# Minibinder variants against a Butyrivibrio WXG100 protein

The target is a WXG100 family type VII secretion target from Butyrivibrio.

Target sequence: MADKNSITPELLKDRAMKFEELADSLKKDVLYVLEESDEKTFDSWKGEEADMFRVKEDVVIDSLKDDLDKTVKLAEQMRYLLSKSERTSK

Starting binder and first template: LKEVKKYLKKAKEKVKKLFKMKEEAFPDNPELVKELKKKYEKVIELIEEAIELAEEIEELAEEAEEN

Predicted structure:
Amino acid sequence: MADKNSITPELLKDRAMKFEELADSLKKDVLYVLEESDEKTFDSWKGEEADMFRVKEDVVIDSLKDDLDKTVKLAEQMRYLLSKSERTSK
Amino acid sequence: LKEVKKYLKKAKEKVKKLFKMKEEAFPDNPELVKELKKKYEKVIELIEEAIELAEEIEELAEEAEEN
């Protein structure tokens, strides 16, 4: 059982801040990998089939971006709420 | 926090789907597919790390509520 000194608002705030940083980094890394992949894929692949593939891929990428954006927003809200919460250690 | 994990899990599935689409698009270029697989797997691992951290925060928040 954790006591008051082991589980502090400061520890929780630290973890929420690290999660927000991880979420931001993740969003950047995912988009970078997708862009790099598309460059390698479509550098030599052109035509109607490639265009159709891009349309299908764009639908999934847009949905993925939305999921990542929501993740970042929730991380910011969580950090903000924990920072706004009064700290018991003064 | 459950919502954050939900979106992260959805994102993981979509990354897997994107790789599968690329894999099917290039059956004649296994070297490209193998290289893409490594990149996509790294992204998936990062998403999994984020899920684990979110779970840790959820556990810490529950303990803090016990006051």
């Amino acid at each position: 059982m954790a006591d008051k000194n082991s589980i502090t608002p400061e520890l929780l705030k630290d973890r929420a801040m690290k999660f927000e940083e991880l979420a931001d980094s993740l969003k950047k890394d995912v988009l970078y990998v997708l862009e790099e992949s598309d460059e390698k894929t479509f550098d030599s692949w052109k035509g109607e089939e490639a265009d159709m593939f891009r349309v299908k891929e764009d639908v999934v990428i847009d949905s993925l971006k939305d999921d990542l954006d929501k993740t970042v927003k929730l991380a910011e809200q969580m950090r903000y709420l924990l920072s706004k919460s009064e700290r018991t250690s003064k | 926090l459950k919502e954050v994990k939900k979106y992260l899990k959805k994102a993981k599935e979509k990354v897997k789907k994107l790789f599968k689409m690329k894999e099917e698009a290039f059956p004649d270029n296994p070297e490209l597919v193998k290289e893409l697989k490594k990149k996509y797997e790294k992204v998936i691992e990062l998403i999994e790390e984020a899920i684990e951290l979110a779970e840790e925060i959820e556990e810490l928040a529950e303990e803090a509520e016990e006051n």

All structures and effects on binding come from a computer model's assessment of the interface, with nothing measured.

## K22L and Y40F

With binder swaps K22L and Y40F, the variant scores below the template and is dropped. On helix 1, K22 forms salt bridges with target D38 and E57, hydrogen-bonds to S37 and touches T41 and F53. Leucine keeps only F53. On helix 2, Y40F loses contact with target S37. The missing polar groups may explain the result, but neither swap is tested alone.

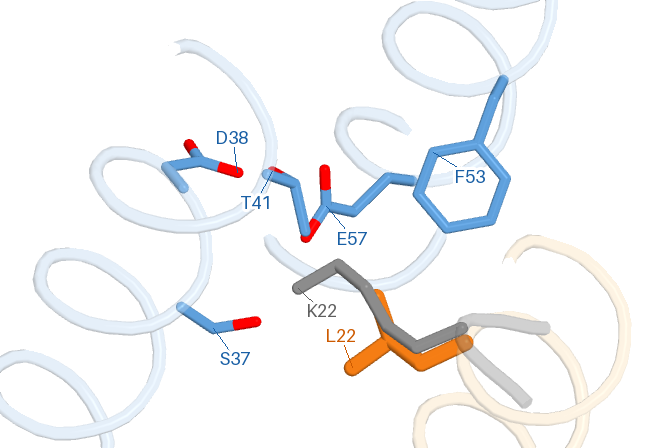
K22L among target S37, D38, T41, F53 and E57, with the old side chain gray, the new one orange and target residues blue. Each close-up shows one of several predicted models, with close polar atoms joined by dashes; the description keeps to bonds found in a majority of the models.

## V4A and K22I

Pairing V4A with K22I gives a predicted loss, so the template stands. Alanine at position 4 of helix 1 still meets target F19 and L74 but no longer reaches T71. Isoleucine gives up the lysine's polar bonds and only grazes target S37 and F53. Either swap could be responsible.

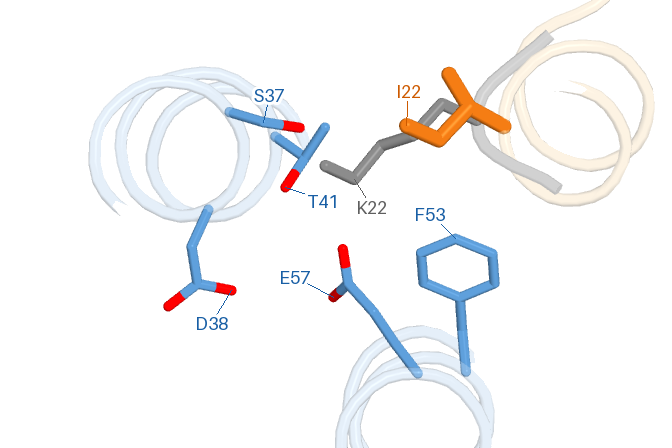
K22I beside target S37, D38, T41, F53 and E57.

## F26E and K39N

F26E with K39N is predicted to weaken binding, and neither is kept. In the binder's loop, F26 rests against target T41 and W45, while glutamate touches only T41. On helix 2, K39N exchanges a salt bridge to target E36 for contact with V33. Lost aromatic packing and lost charge pairing are both plausible costs.

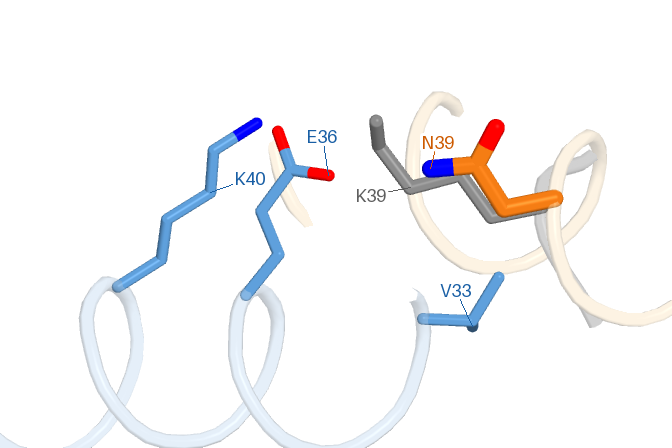
K39N near target V33, E36 and K40.

## L1M and K22I

The variant carrying L1M and K22I scores above the template and replaces it. At the binder's N-terminus, methionine touches target M78 just as leucine does, and I22 again lacks the salt bridges, so these contacts do not explain the gain. Since K22I also appears alongside V4A, the opposite outcomes point to a benefit from M1, a cost from A4, or both.

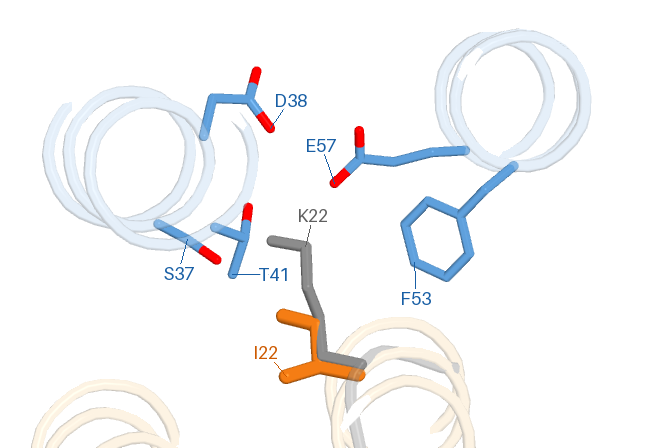
K22I with target S37, D38, T41, F53 and E57.

## M21V and L36S

M21V plus L36S brings a large predicted loss and is discarded. From helix 1, M21 spans target F53, K56 and E57, whereas the shorter valine reaches only F53. On helix 2, L36 lies against target S37, but serine finds no stable partner. Shortening both side chains probably leaves this region underpacked.

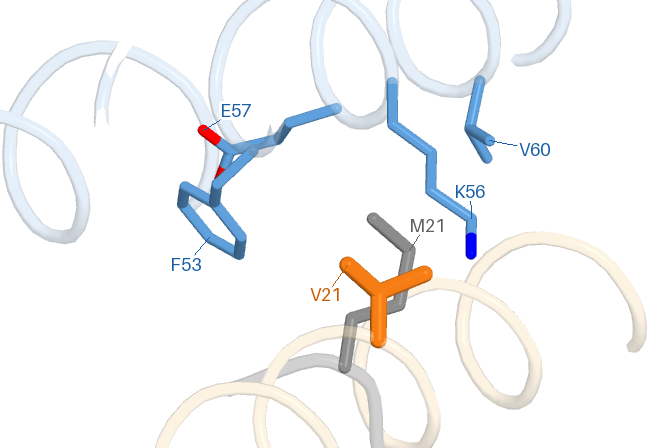
M21V facing target F53, K56, E57 and V60.

## K10Y and E35K

Swapping in K10Y and E35K leaves predicted binding about the same, and the template stays. Lysine and tyrosine at position 10 of helix 1 each just brush target D67. On helix 2, E35K removes both a salt bridge to target K40 and a like-charge approach to E36, effects that may cancel.

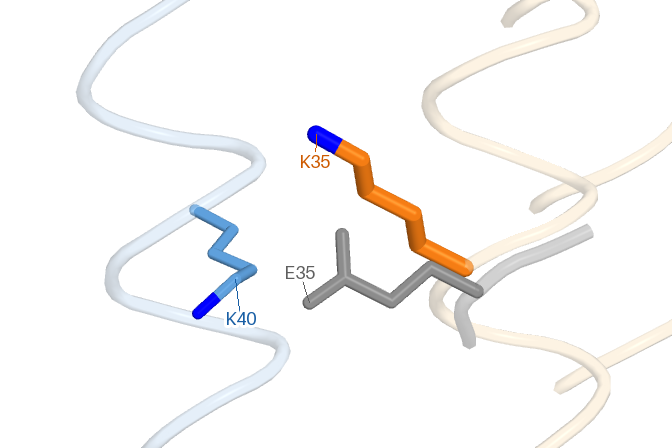
E35K next to target K40.

## V4S and K39N

Together, V4S and K39N are expected to reduce affinity and are set aside. Binder V4 sits among target F19, T71 and L74, and the small, polar serine retains only F19. N39 hydrogen-bonds to target E36 in place of the salt bridge. The result fits a preference for valine's nonpolar bulk at position 4, although K39N has also appeared in an earlier loss.

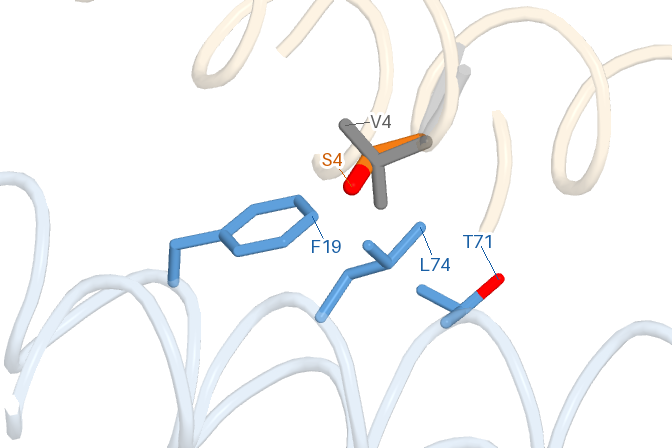
V4S among target F19, T71 and L74.

## L32F and L53R

With L32F and L53R on helix 2, the variant scores far below the template, which is retained. Binder L32 touches target K40, and L53 lies against target R15, K18 and F19. The variant cannot be placed reliably on the target, so its contacts are unknown. Repulsion between the new arginine and target R15 and K18 is one possible cause, and the bulkier F32 is another.

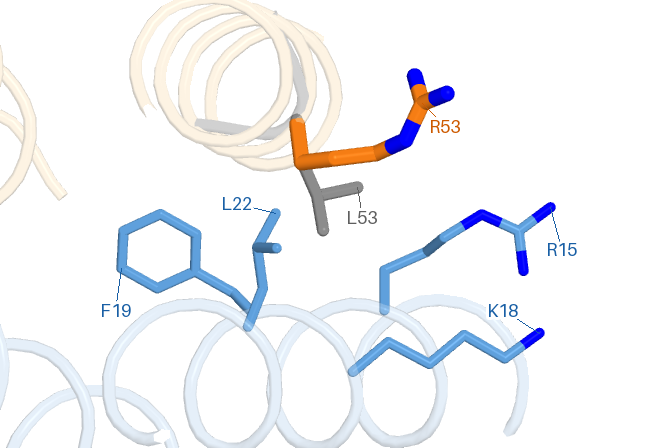
L53R overlaid on the template's pose, near target R15, K18, F19 and L22.

## L8N and F26I

A predicted loss follows L8N and F26I, and both are dropped. On helix 1, L8 contacts target F19 and T71. Asparagine hydrogen-bonds to T71 but leaves the aromatic ring. Binder I26 preserves the loop's contacts with target T41 and W45, which makes the polar group at position 8 the likelier cause.

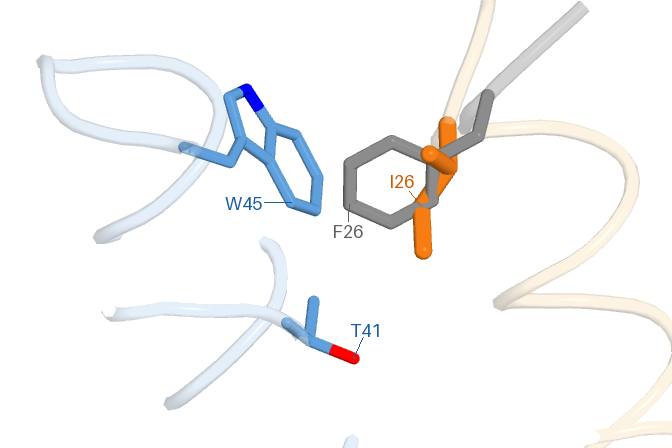
F26I beside target T41 and W45.

## E3V and E63I

E3V with E63I scores about level with the template and is not adopted. Valine on helix 1 touches target L74 as the glutamate does. Late in helix 2, I63 firms up a glancing contact with target I7. Neither reaches a new partner, which may be why little changes.

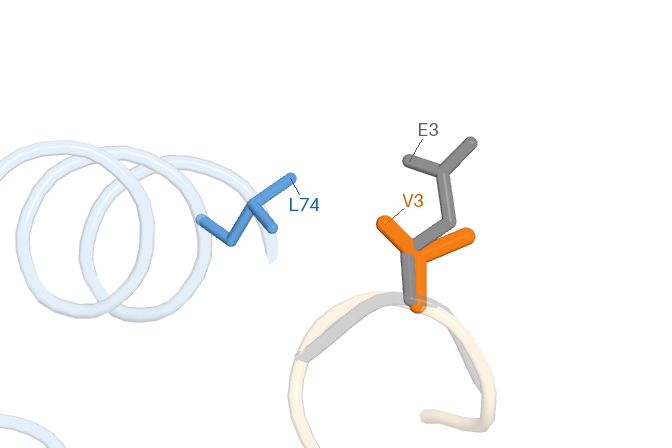
E3V next to target L74.

## L46M and A64L

L46M and A64L, both on helix 2, yield a predicted gain and enter the template. Where L46 touches only target D29, methionine also reaches S25 and L26. Binder A64 has no consistent partner, while leucine there meets target I7, T8, P9 and L12. Both longer side chains appear to cover unused surface, though their contributions cannot be separated.

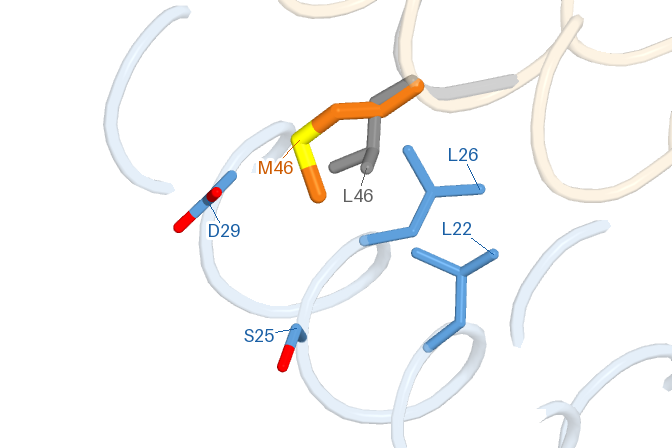
L46M along target L22, S25, L26 and D29.

## A54L and L60Q

Combining A54L and L60Q on helix 2 is predicted to weaken binding, so the template holds. A54L keeps target F19 and adds M78. However, binder L60 contacts target I7, L11, L12 and R15, and glutamine keeps only I7. A polar amide probably suits this largely nonpolar patch poorly, though crowding at position 54 is also possible.

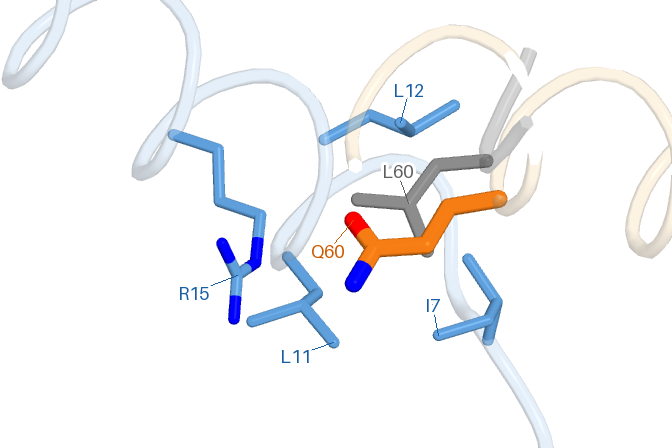
L60Q facing target I7, L11, L12 and R15.

## F26N and I47A

F26N with I47A is expected to enhance affinity, and this variant becomes the template. In the loop, asparagine gives up target W45 and hydrogen-bonds to T41. On helix 2, alanine keeps the isoleucine's contact with target L26. Meanwhile, binder A11, V15 and L18 pick up target L68, V30 and L34, respectively. Helix 1 may be settling more closely, through either swap.

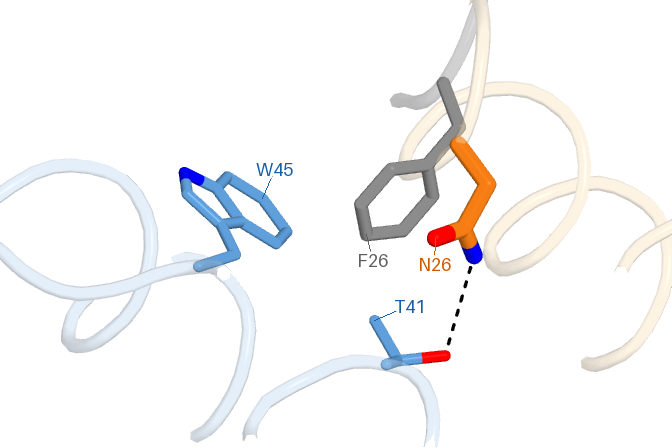
F26N near target T41 and W45.

## I22K and N26L

I22K and N26L are predicted to strengthen binding, and both carry forward. In the template, I22 touches only target T41. The restored lysine adds salt bridges to target D38 and E57, a hydrogen bond to S37 and contact with F53. In the loop, leucine trades the hydrogen bond for packing against target T41 and W45. Matching the acidic pair and covering the tryptophan may both help.

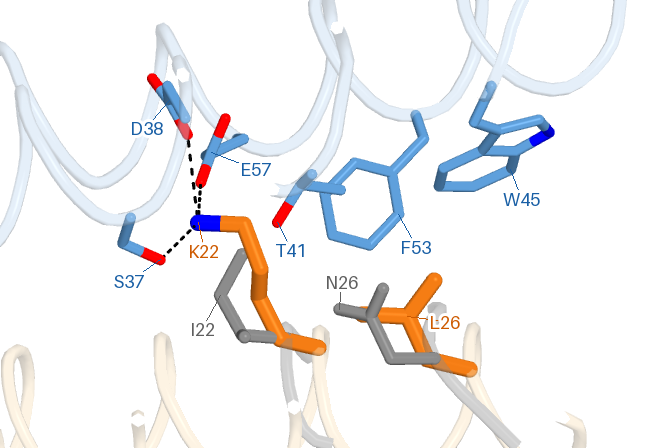
I22K and N26L with target S37, D38, T41, W45, F53 and E57.

## K14F and M46T

For K14F with M46T, the predicted loss is large, and the template is unchanged. On helix 1, phenylalanine keeps the lysine's packing with target V60, S63 and L64 but loses its hydrogen bond to S63 and salt bridge to D67. Binder M46 spans target L22, S25, L26 and D29, while threonine reaches only L26. Either deficit could contribute.

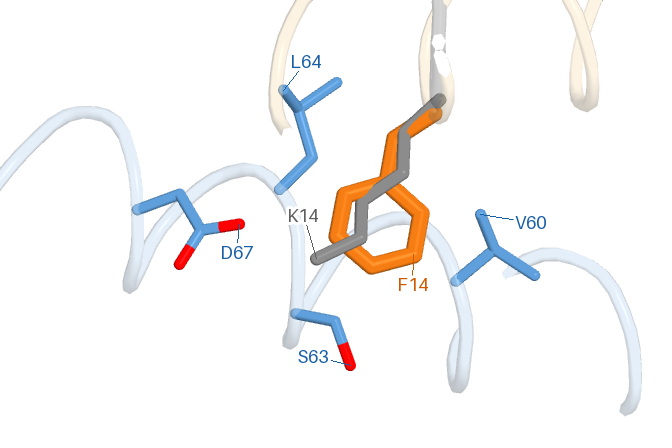
K14F among target V60, S63, L64 and D67.

## Y40V and L64I

Y40V plus L64I makes little predicted difference and is not kept. Binder Y40 lies against target V33, L34 and S37 and hydrogen-bonds to S37, whereas valine only skims V33. Binder I64 keeps target I7, T8 and L12 but loses P9. The thinner contacts do not account for the level outcome.

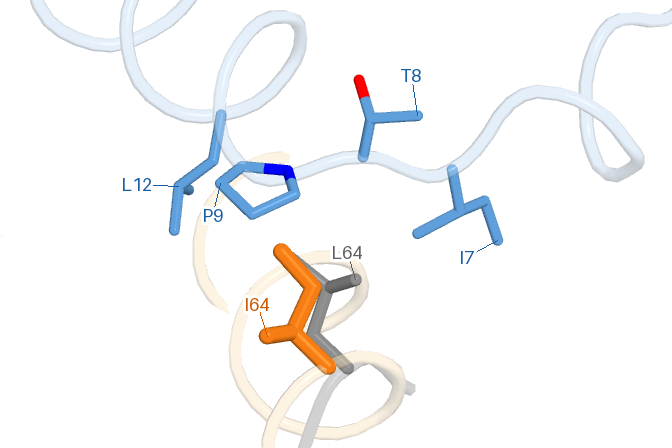
L64I beside target I7, T8, P9 and L12.

## The final design and what the target favors

The best design is the template left by I22K and N26L. It scores far above the start and differs from it by L1M, F26L, L46M, I47A and A64L.

Final sequence: MKEVKKYLKKAKEKVKKLFKMKEEALPDNPELVKELKKKYEKVIEMAEEAIELAEEIEELAEELEEN

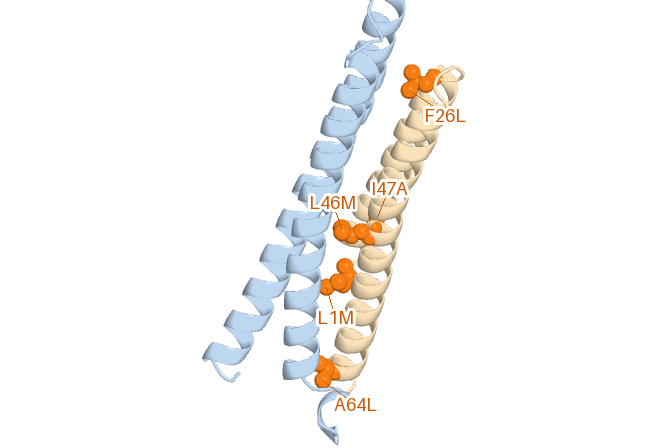
The final complex, with the target pale blue, the binder pale orange and side chains that differ from the start as orange spheres.

Because the swaps come in pairs, preferences at single positions are inferences. The predictions favor nonpolar side chains with enough reach along both binder helices: V4 and L8 at target F19, M21 at target F53, M46 along target L22 to D29, and L60 and L64 at target I7 and L12. Binder M1, beside target M78, and the small A47 also accompany predicted gains.

Where the target is acidic, the predictions favor lysines that both pack and pair charges: binder K14 with target D67, K22 with target D38 and E57, and perhaps K39 with target E36. K22 is not essential, since one predicted gain occurs without it. Binder position 26 accepts asparagine or leucine, and positions 3, 10, 35, 40 and 63 appear tolerant.

The predictions disfavor variants that shorten binder residues 4, 21, 36 or 46, put polar groups at 4, 8 or 60, remove the charge at 14, or place arginine at 53 beside target R15 and K18.